How does a small protein grip a surface with so few large side chains to hold on to? Our target, a DUF3168 domain-containing protein from Micromonospora, posed that problem. Its site combined a helix face rich in alanine and glycine, an acid at one end and a base at the other, and a neighbouring strand with backbone groups available for hydrogen bonding.

Here is the target: MTGTNVYAAKKALFDGLAALTAPGQPLEGIQVAYAFPGDVELECVYGGGVRFVHDDETAERWVVTGEVALISVYIRVNRKEPRAVAAADTRCAAIFGQIVSVLRSYPSLGGGMTVTGVTQGQGDYDQPQDETVSVLGVQVRVESQITYGAGG

And here is the starting minibinder, 90 residues long: GGHAVAIPDEDGYLQIFIFVDDPDKPGSRNVPFFLFPLNNPSEEDLDRFAEVFKSVSPQLSKDDFLQTAIESNELTEEDIDFLRSLLELV

The two are predicted to dock like this:
């Protein structure tokens, strides 16, 4: 019995992304972390906040309900050169594009959890001395079911 | 300002990102995202592109959209023709 799948979905999502960092995989050489890492590398995909809602329209009350989880995913690119915002943005987009391609082809996270979409992005940039940082934030939508009772 | 990124995807899809400043929150940017099949794009998605592009056009001209998208990746002639067809909607 569980009250929400949102943390299991976040873990499954990031375990899957981390597996894609192996040689020859779409995210080779990119740091993947469940939350912002203490030692962030030049190219990083990390998890952020989560939200969930339960859908009473399709659920039997206190027996089963649908859950929609929204998982924040951030792509951070640091270029060791000034005024490289467009290049950093382009690399953020490329990394996210690999994630979209994988999730579109393999939407199941296991455990009855399925990726059903991604939101439009929000972006920030910063130009610390002689560097350029671009961060692209998106939300991954995961649908599942919550069963409240243990088969009674 | 603004710029676009276009990424060819396998199976005849094109991913499109539009990076523009958020006029209501300095230092932040809205990044519209589109995933188009080159064959039979949906009318709903095409309408959304047209609405979004009109909203960002003060910051990103048609010429700048196309030029920055082409510069962002190696695009095929088919990809570039598709981008031109999108710009005809606005």
């Amino acid at each position: 019995m569980t009250g929400t799948n949102v943390y299991a979905a976040k873990k499954a999502l990031f375990d899957g992304l981390a597996a894609l960092t192996a040689p020859g995989q779409p995210l080779e050489g990119i740091q993947v972390a469940y939350a912002f890492p203490g030692d962030v590398e030049l190219e990083c995909v990390y998890g952020g906040g989560v939200r969930f809602v339960h859908d009473d329209e399709t659920a039997e009350r206190w027996v089963v309900t649908g859950e929609v989880a929204l998982i924040s995913v951030y792509i951070r690119v640091n270029r060791k050169e000034p005024r490289a915002v467009a290049a950093a943005d382009t690399r953020c987009a490329a990394i996210f594009g690999q994630i979209v391609s994988v999730l579109r082809s393999y939407p199941s996270l296991g455990g009855g959890m399925t990726v059903t979409g991604v939101t439009q992005g929000q972006g920030d940039y910063d130009q610390p001395q002689d560097e350029t940082v671009s961060v692209l934030g998106v939300q991954v939508r995961v649908e599942s079911q919550i069963t409240y009772g243990a088969g009674g | 300002g603004g710029h676009a990124v276009a990424i060819p995807d396998e199976d005849g899809y094109l991913q499109i990102f539009i990076f523009v400043d958020d006029p209501d929150k300095p230092g932040s940017r809205n990044v519209p995202f589109f995933l188009f099949p080159l064959n039979n794009p949906s009318e709903e998605d095409l309408d959304r592109f047209a609405e979004v592009f009109k909203s960002v056009s003060p910051q990103l001209s048609k010429d700048d959209f196309l030029q920055t998208a082409i510069e962002s990746n190696e695009l095929t002639e088919e990809d570039i023709d598709f981008l031109r067809s999108l710009l005809e909607l606005v």

Every structure and binding effect you will meet was predicted by computation, and none was measured at the bench.

At the outset, the binder's first two strands lay against the target helix, from D89 to R104, while its third paired with target G121 and G123. Each mutant was made from the best design so far, which I'll call the template, and compared with it.

## Mutant 1: R29K

Binder R29, on the third strand, formed a salt bridge with target D89, paired backbones with G123 and leaned on Y125. After R29K, predicted binding was reduced. Lysine kept all three interactions and added a backbone hydrogen bond to target Q122, so the contacts did not explain the loss.

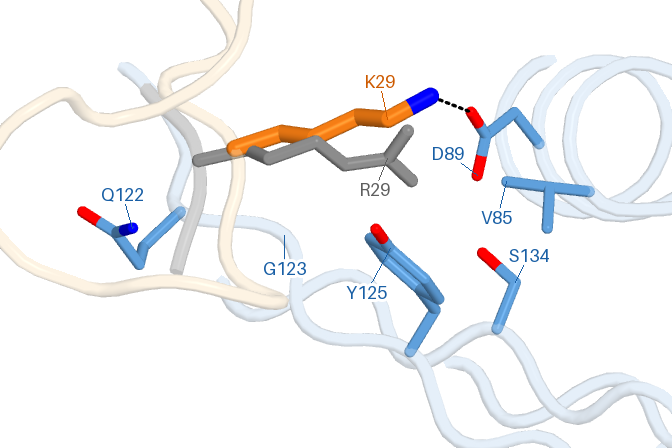
R29K near target D89, G123 and Y125, with the old side chain gray, the new one orange and target residues blue. Throughout, dashed lines are the polar contacts of just the one model drawn; the description keeps to bonds found in a majority of the models.

## Mutant 2: P32T

Binder P32, in a loop, only grazed target Q120. With P32T, the modelled binder held the target far less firmly. Threonine grazed the same residue, but binder H3 lost its packing against target A86, and binder F19 against target A93. Perhaps proline's rigid ring had helped position the sheet.

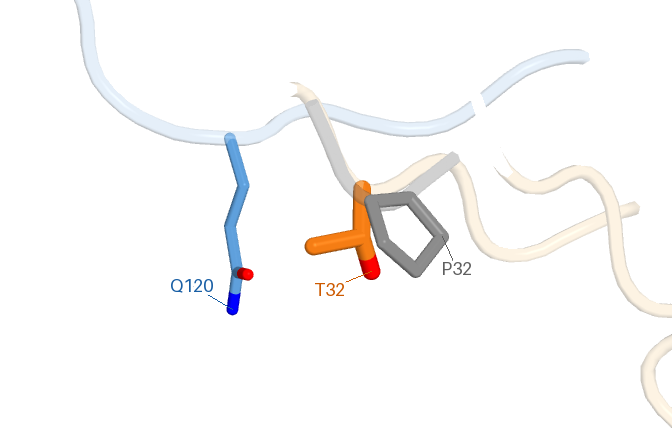
P32T beside target Q120.

## Mutant 3: V5E and V31Y

Binder V5 rested on target T90 and A93, while binder V31 paired backbones with target G121 and nestled against G121 and L136. Edited by V5E and V31Y, the binder was expected to bind much less strongly. No reliable bound arrangement emerged. A buried charge or an oversized ring could each have been responsible.

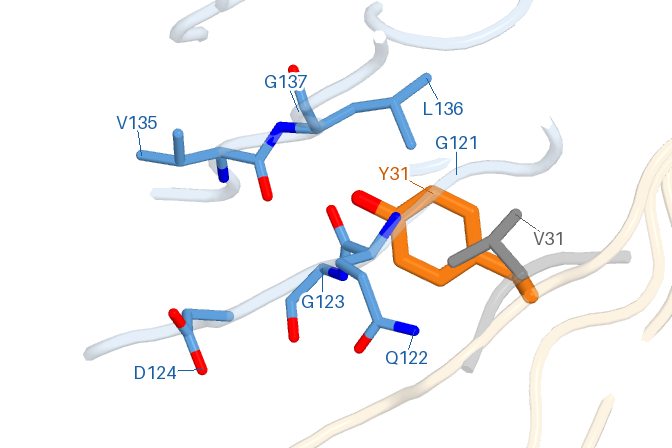
V31Y laid onto the template's pose, near target G121 and L136.

## Mutant 4: V5A and F33Y

V5A shortened the valine touching target T90 and A93, and F33Y added a hydroxyl to the ring touching target F96 and V100. This form performed far worse than the template in prediction, and could not be placed with confidence. Lost packing or a polar group in a greasy patch might explain that.

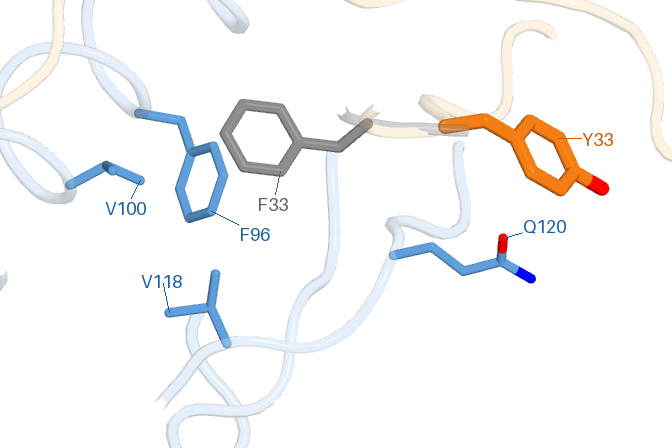
F33Y overlaid on the template's pose, near target F96, V100 and V118.

## Mutant 5: F17Y and R29W

Binder F17, on the second strand, lay against target A93 and F96, and binder R29 bridged to target D89. For the variant with F17Y and R29W, computed binding deteriorated sharply. Its placement was uncertain, so I can only suspect a buried hydroxyl or tryptophan's bulk.

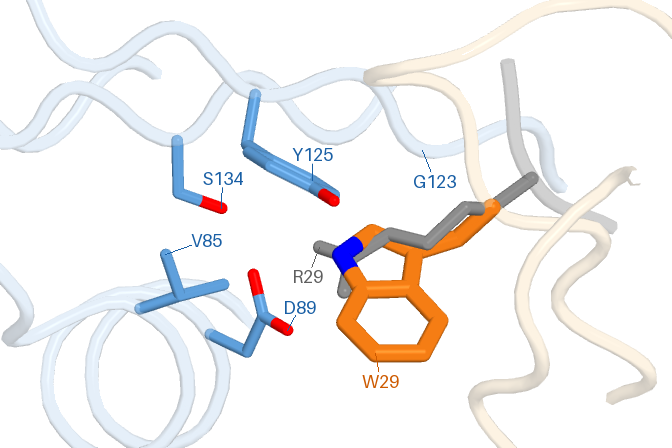
R29W near target V85, D89 and Y125.

## Mutant 6: G27K and R29H

G27K changed a loop glycine that skimmed target G123, D124 and Y125, and R29H replaced the partner of target D89. Binding after these changes was predicted to fall. Histidine hydrogen-bonded to the target's G123 backbone, but the salt bridge disappeared, and binder I7 came off target A94. Either loss may have mattered, as may glycine's flexibility.

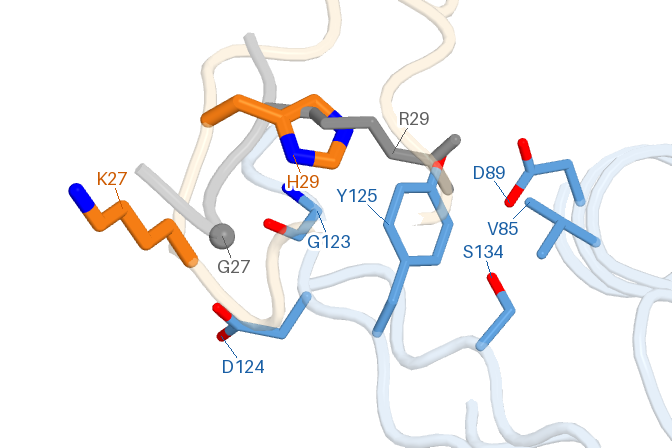
G27K and R29H near target D89, G123, D124 and Y125.

## Mutant 7: R29Q and L46K

R29Q put a neutral amide in place of the arginine paired with target D89. L46K changed a residue in the binder's first helix with no lasting target contact. With both, the modelled binder held the target more firmly, and this became the template.

Glutamine hydrogen-bonded to target D89, kept the contacts with G123 and Y125, and added a backbone hydrogen bond to Q122. Binder K46 made no stable contact. A salt bridge here was apparently dispensable, but neither change could be credited alone.

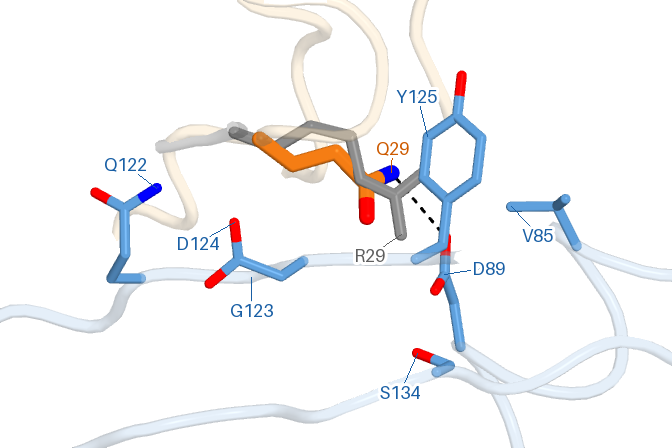
R29Q among target D89, Q122, G123 and Y125.

## Mutant 8: D9E and D11P

In the new template, binder D9 and D11 both formed salt bridges with target R104. Given D9E and D11P, the binder was expected to bind much more weakly. Glutamate kept its bridge and reached target S101, but proline made no lasting contact, and binder Q15 lost its hydrogen bond to that serine. Removing an acid or stiffening the loop may have outweighed the gain.

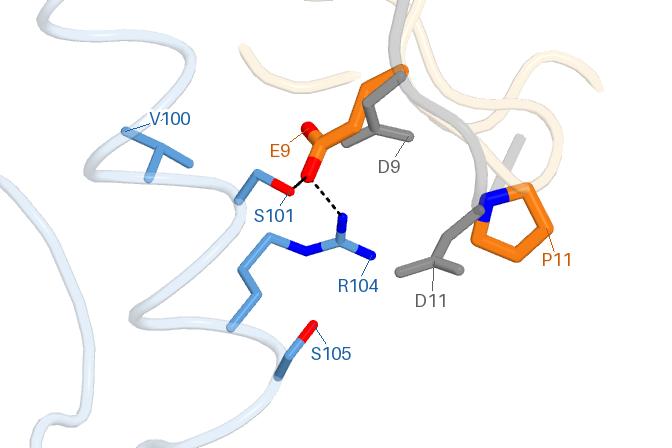
D9E and D11P near target S101 and R104.

## Mutant 9: V31W and F33Y

V31W enlarged the valine lying against target G121, Q122 and L136, and F33Y altered the ring on target F96 and V100. This form's predicted performance fell far below the template's, with no trustworthy complex to inspect. Crowding seemed plausible, though either change could have caused it.

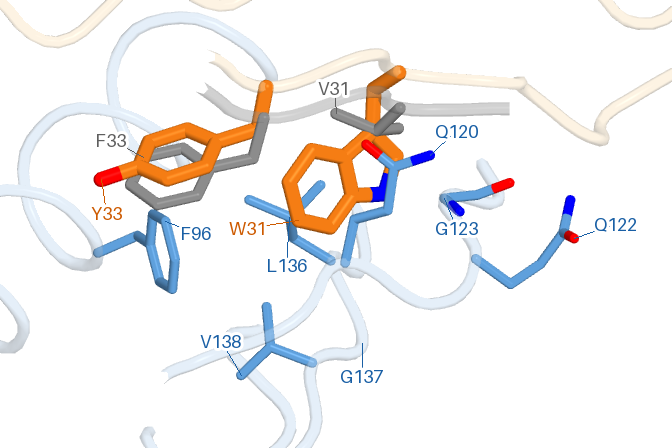
V31W and F33Y near target F96, Q122 and L136.

## Mutant 10: H3Y and N30D

Binder H3 touched target A86 and hydrogen-bonded to D89, while binder N30 brushed target G121 and Q122. For the H3Y and N30D variant, modelled binding deteriorated greatly. Both new residues kept the old contacts, which left the loss unexplained.

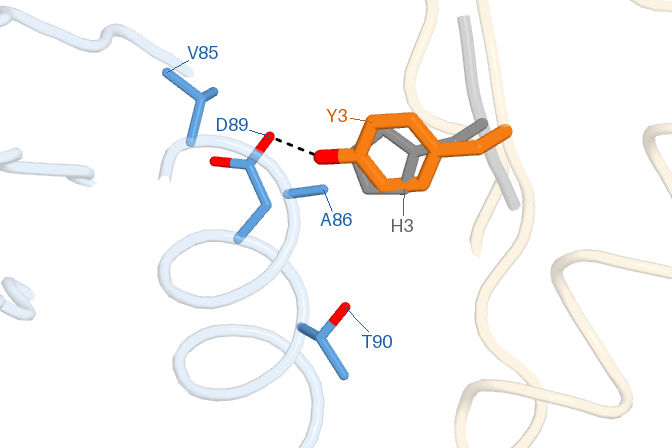
H3Y near target A86 and D89.

## Mutant 11: D11N

D11N removed the charge from a loop residue bridged to target R104, while nearly preserving its shape. Computed binding afterwards was reduced. Asparagine hardly reached the arginine, and binder Q15 lost its hydrogen bond to target S101. That suggested a negative charge was useful here.

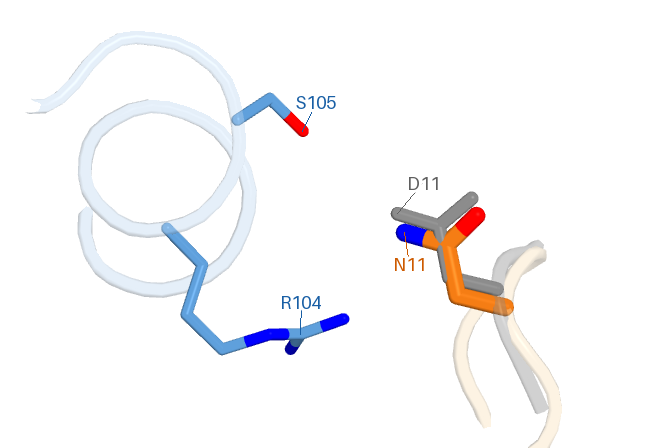
D11N beside target R104 and S105.

## Mutant 12: G27N and L38K

Binder G27 by now shared a backbone hydrogen bond with target Y125, whereas binder L38, in another loop, had no regular target partner. With G27N and L38K, the binder was predicted to hold on more firmly, and both changes entered the template.

Asparagine kept the backbone bond and also packed against target Y125. Binder F33 gained contact with target V118, although binder D11 lost its salt bridge. The extra packing may have helped, but L38K's share was never separated out.

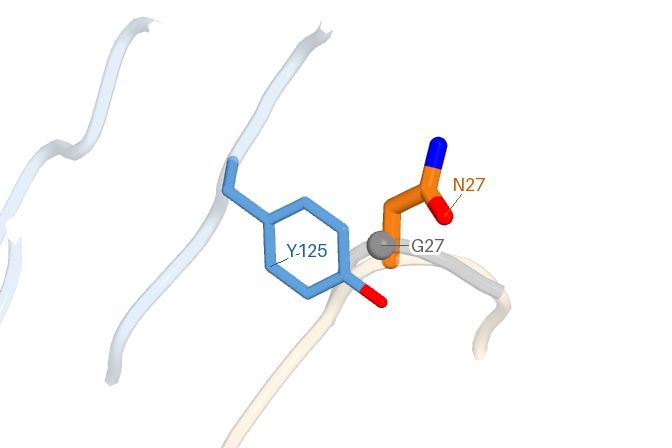
G27N beside target Y125.

## Mutant 13: R48Y and T76S

Binder R48, in the first helix, just reached target Q120, and binder T76, in a loop, made no persistent contact. Edited by R48Y and T76S, the binder was expected to bind about as strongly, so the template stood. Tyrosine gained a hydrogen bond to target Q120, but such a bond may merely replace one to water.

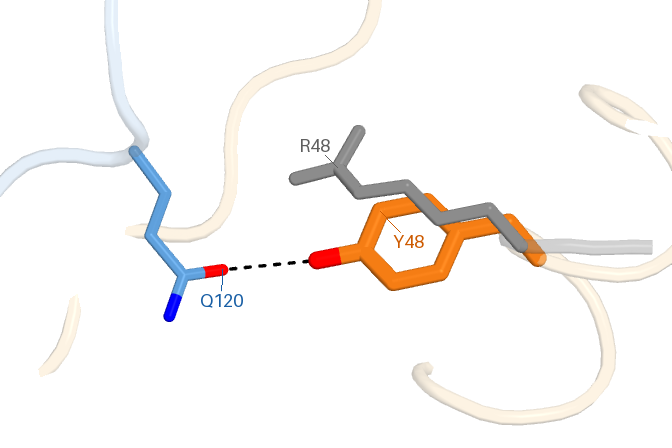
R48Y beside target Q120.

## Mutant 14: N27F

Binder N27 held target Y125 through both packing and a backbone hydrogen bond. The N27F form performed far worse than the template in the calculations, and no convincing bound position was found. Glycine and asparagine both adopt backbone turns that phenylalanine disfavors, so the loop's shape may have suffered.

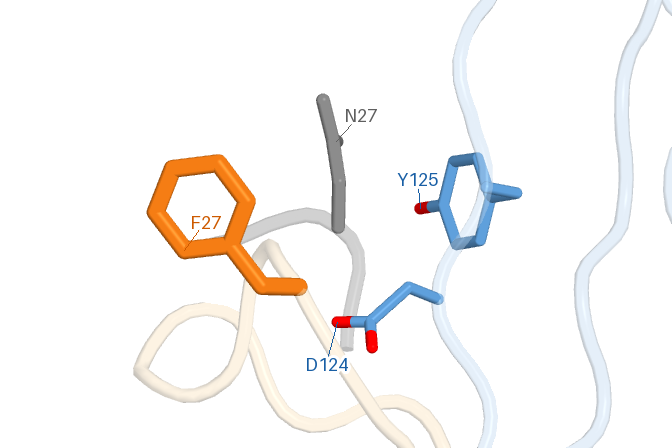
N27F laid onto the template's pose, near target D124 and Y125.

## Mutant 15: Q29S and V31D

Binder Q29 engaged target D89 and Y125, and binder V31 covered target G121, Q122 and L136. For the variant carrying Q29S and V31D, predicted binding deteriorated steeply. The complex was too uncertain to read. Serine may have been too short, or aspartate too costly to bury beside a leucine.

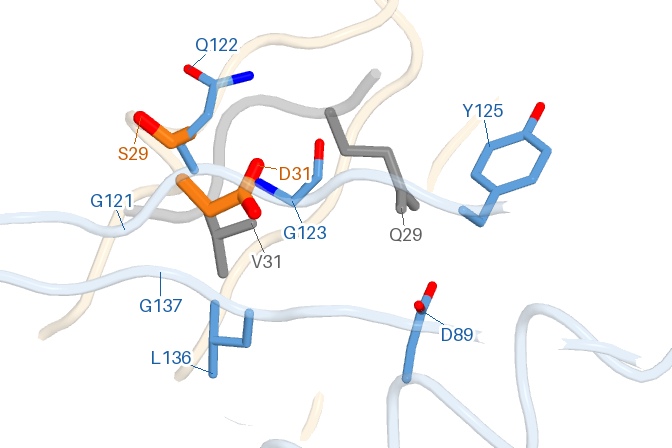
Q29S and V31D overlaid on the template's pose, near target D89, Y125 and L136.

## Mutant 16: Y13W and V31R

Y13W enlarged the second-strand ring resting on target R104, and V31R replaced the valine against target L136. Binding after this pair was greatly reduced in prediction, again without a dependable placement. A long, charged arginine probably suited the valine's niche poorly, though tryptophan could have contributed.

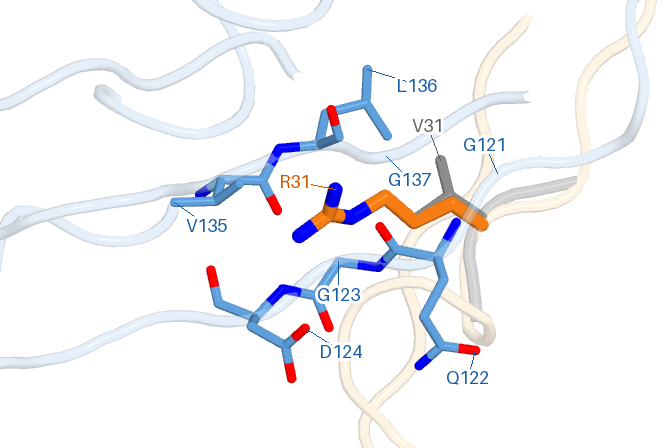
V31R laid onto the template's pose, near target G121, Q122 and L136.

## Mutant 17: D11S and V31T

Binder D11 at this point only grazed target R104, and binder V31 still sat on target G121, Q122 and L136. With D11S and V31T, the modelled binder held the target much less firmly.

Yet serine hydrogen-bonded to target R104, and threonine to the backbone of target G121 and Q122. Packing against G121 was lost, as was binder D9's bond to target S101. The new bonds perhaps could not repay the loss of a methyl group and a charge.

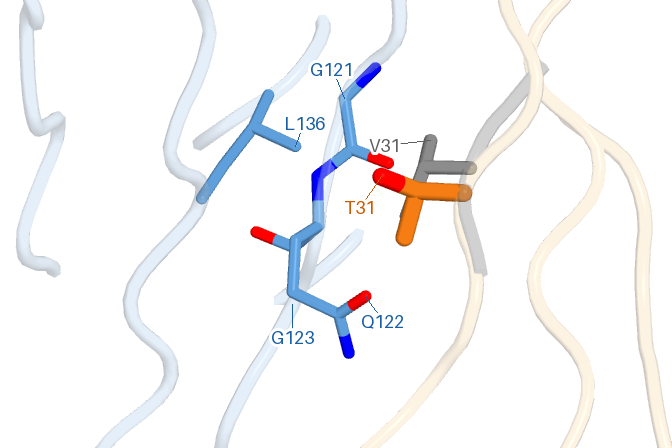
V31T among target G121, Q122 and L136.

## Mutant 18: L35D

Binder L35, on the fourth strand, made only glancing contact with target V100 and R104. Edited by L35D, the binder was expected to bind more strongly, and the change was kept.

Aspartate formed a salt bridge with target R104, and binder D11 regained its own. Binder I7 settled against target A94, while binder Q15 left target V100. Trading an underused leucine for a complementary charge was the likely benefit.

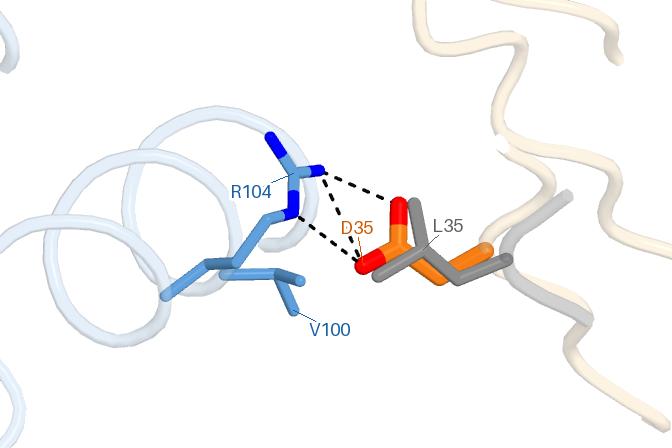
L35D near target V100 and R104.

## What this target wanted

That mutant was the best overall. It carried G27N, R29Q, L35D, L38K and L46K, and was predicted to bind far better than the start, with a confidently modelled interface.

Here is its sequence: GGHAVAIPDEDGYLQIFIFVDDPDKPNSQNVPFFDFPKNNPSEEDKDRFAEVFKSVSPQLSKDDFLQTAIESNELTEEDIDFLRSLLELV

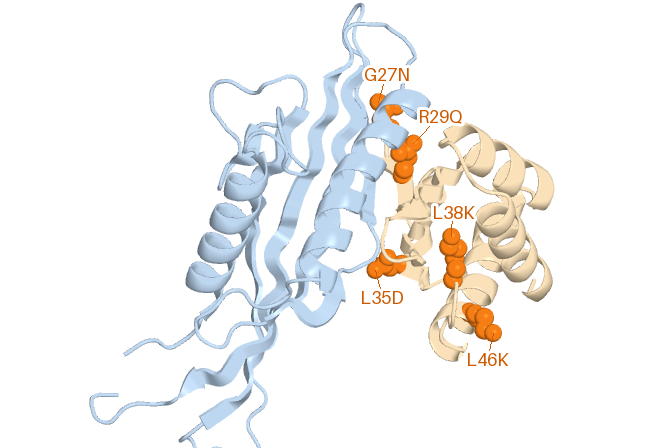
The final complex, with the target pale blue, the binder pale orange and side chains that differ from the start as orange spheres.

So what did the predictions favor? In the middle, they favored a nonpolar surface: binder V5, I7, F17 and F19 around target A93, binder F33 on target F96, V100 and V118, and the compact binder V31 against target L136. Every mutant that added bulk or polarity here fared far worse, although each carried two changes.

Along the edge, they favored backbone pairing of binder N27, Q29 and V31 with target Y125, G123 and G121. The best design had neutral amides at 27 and 29, with binder H3 and Q29 hydrogen-bonding to target D89, and binder S28 to target D124. Around target R104, they favored acids at binder positions 9, 11 and 35, supported by the binder's Y13 ring and the hydrogen bonds of its Q15.

They argued against replacing binder P32 with threonine, putting phenylalanine at 27 or neutralizing D11. They also warned against trading snug nonpolar packing for extra hydrogen bonds, which did not by themselves bring stronger predicted binding.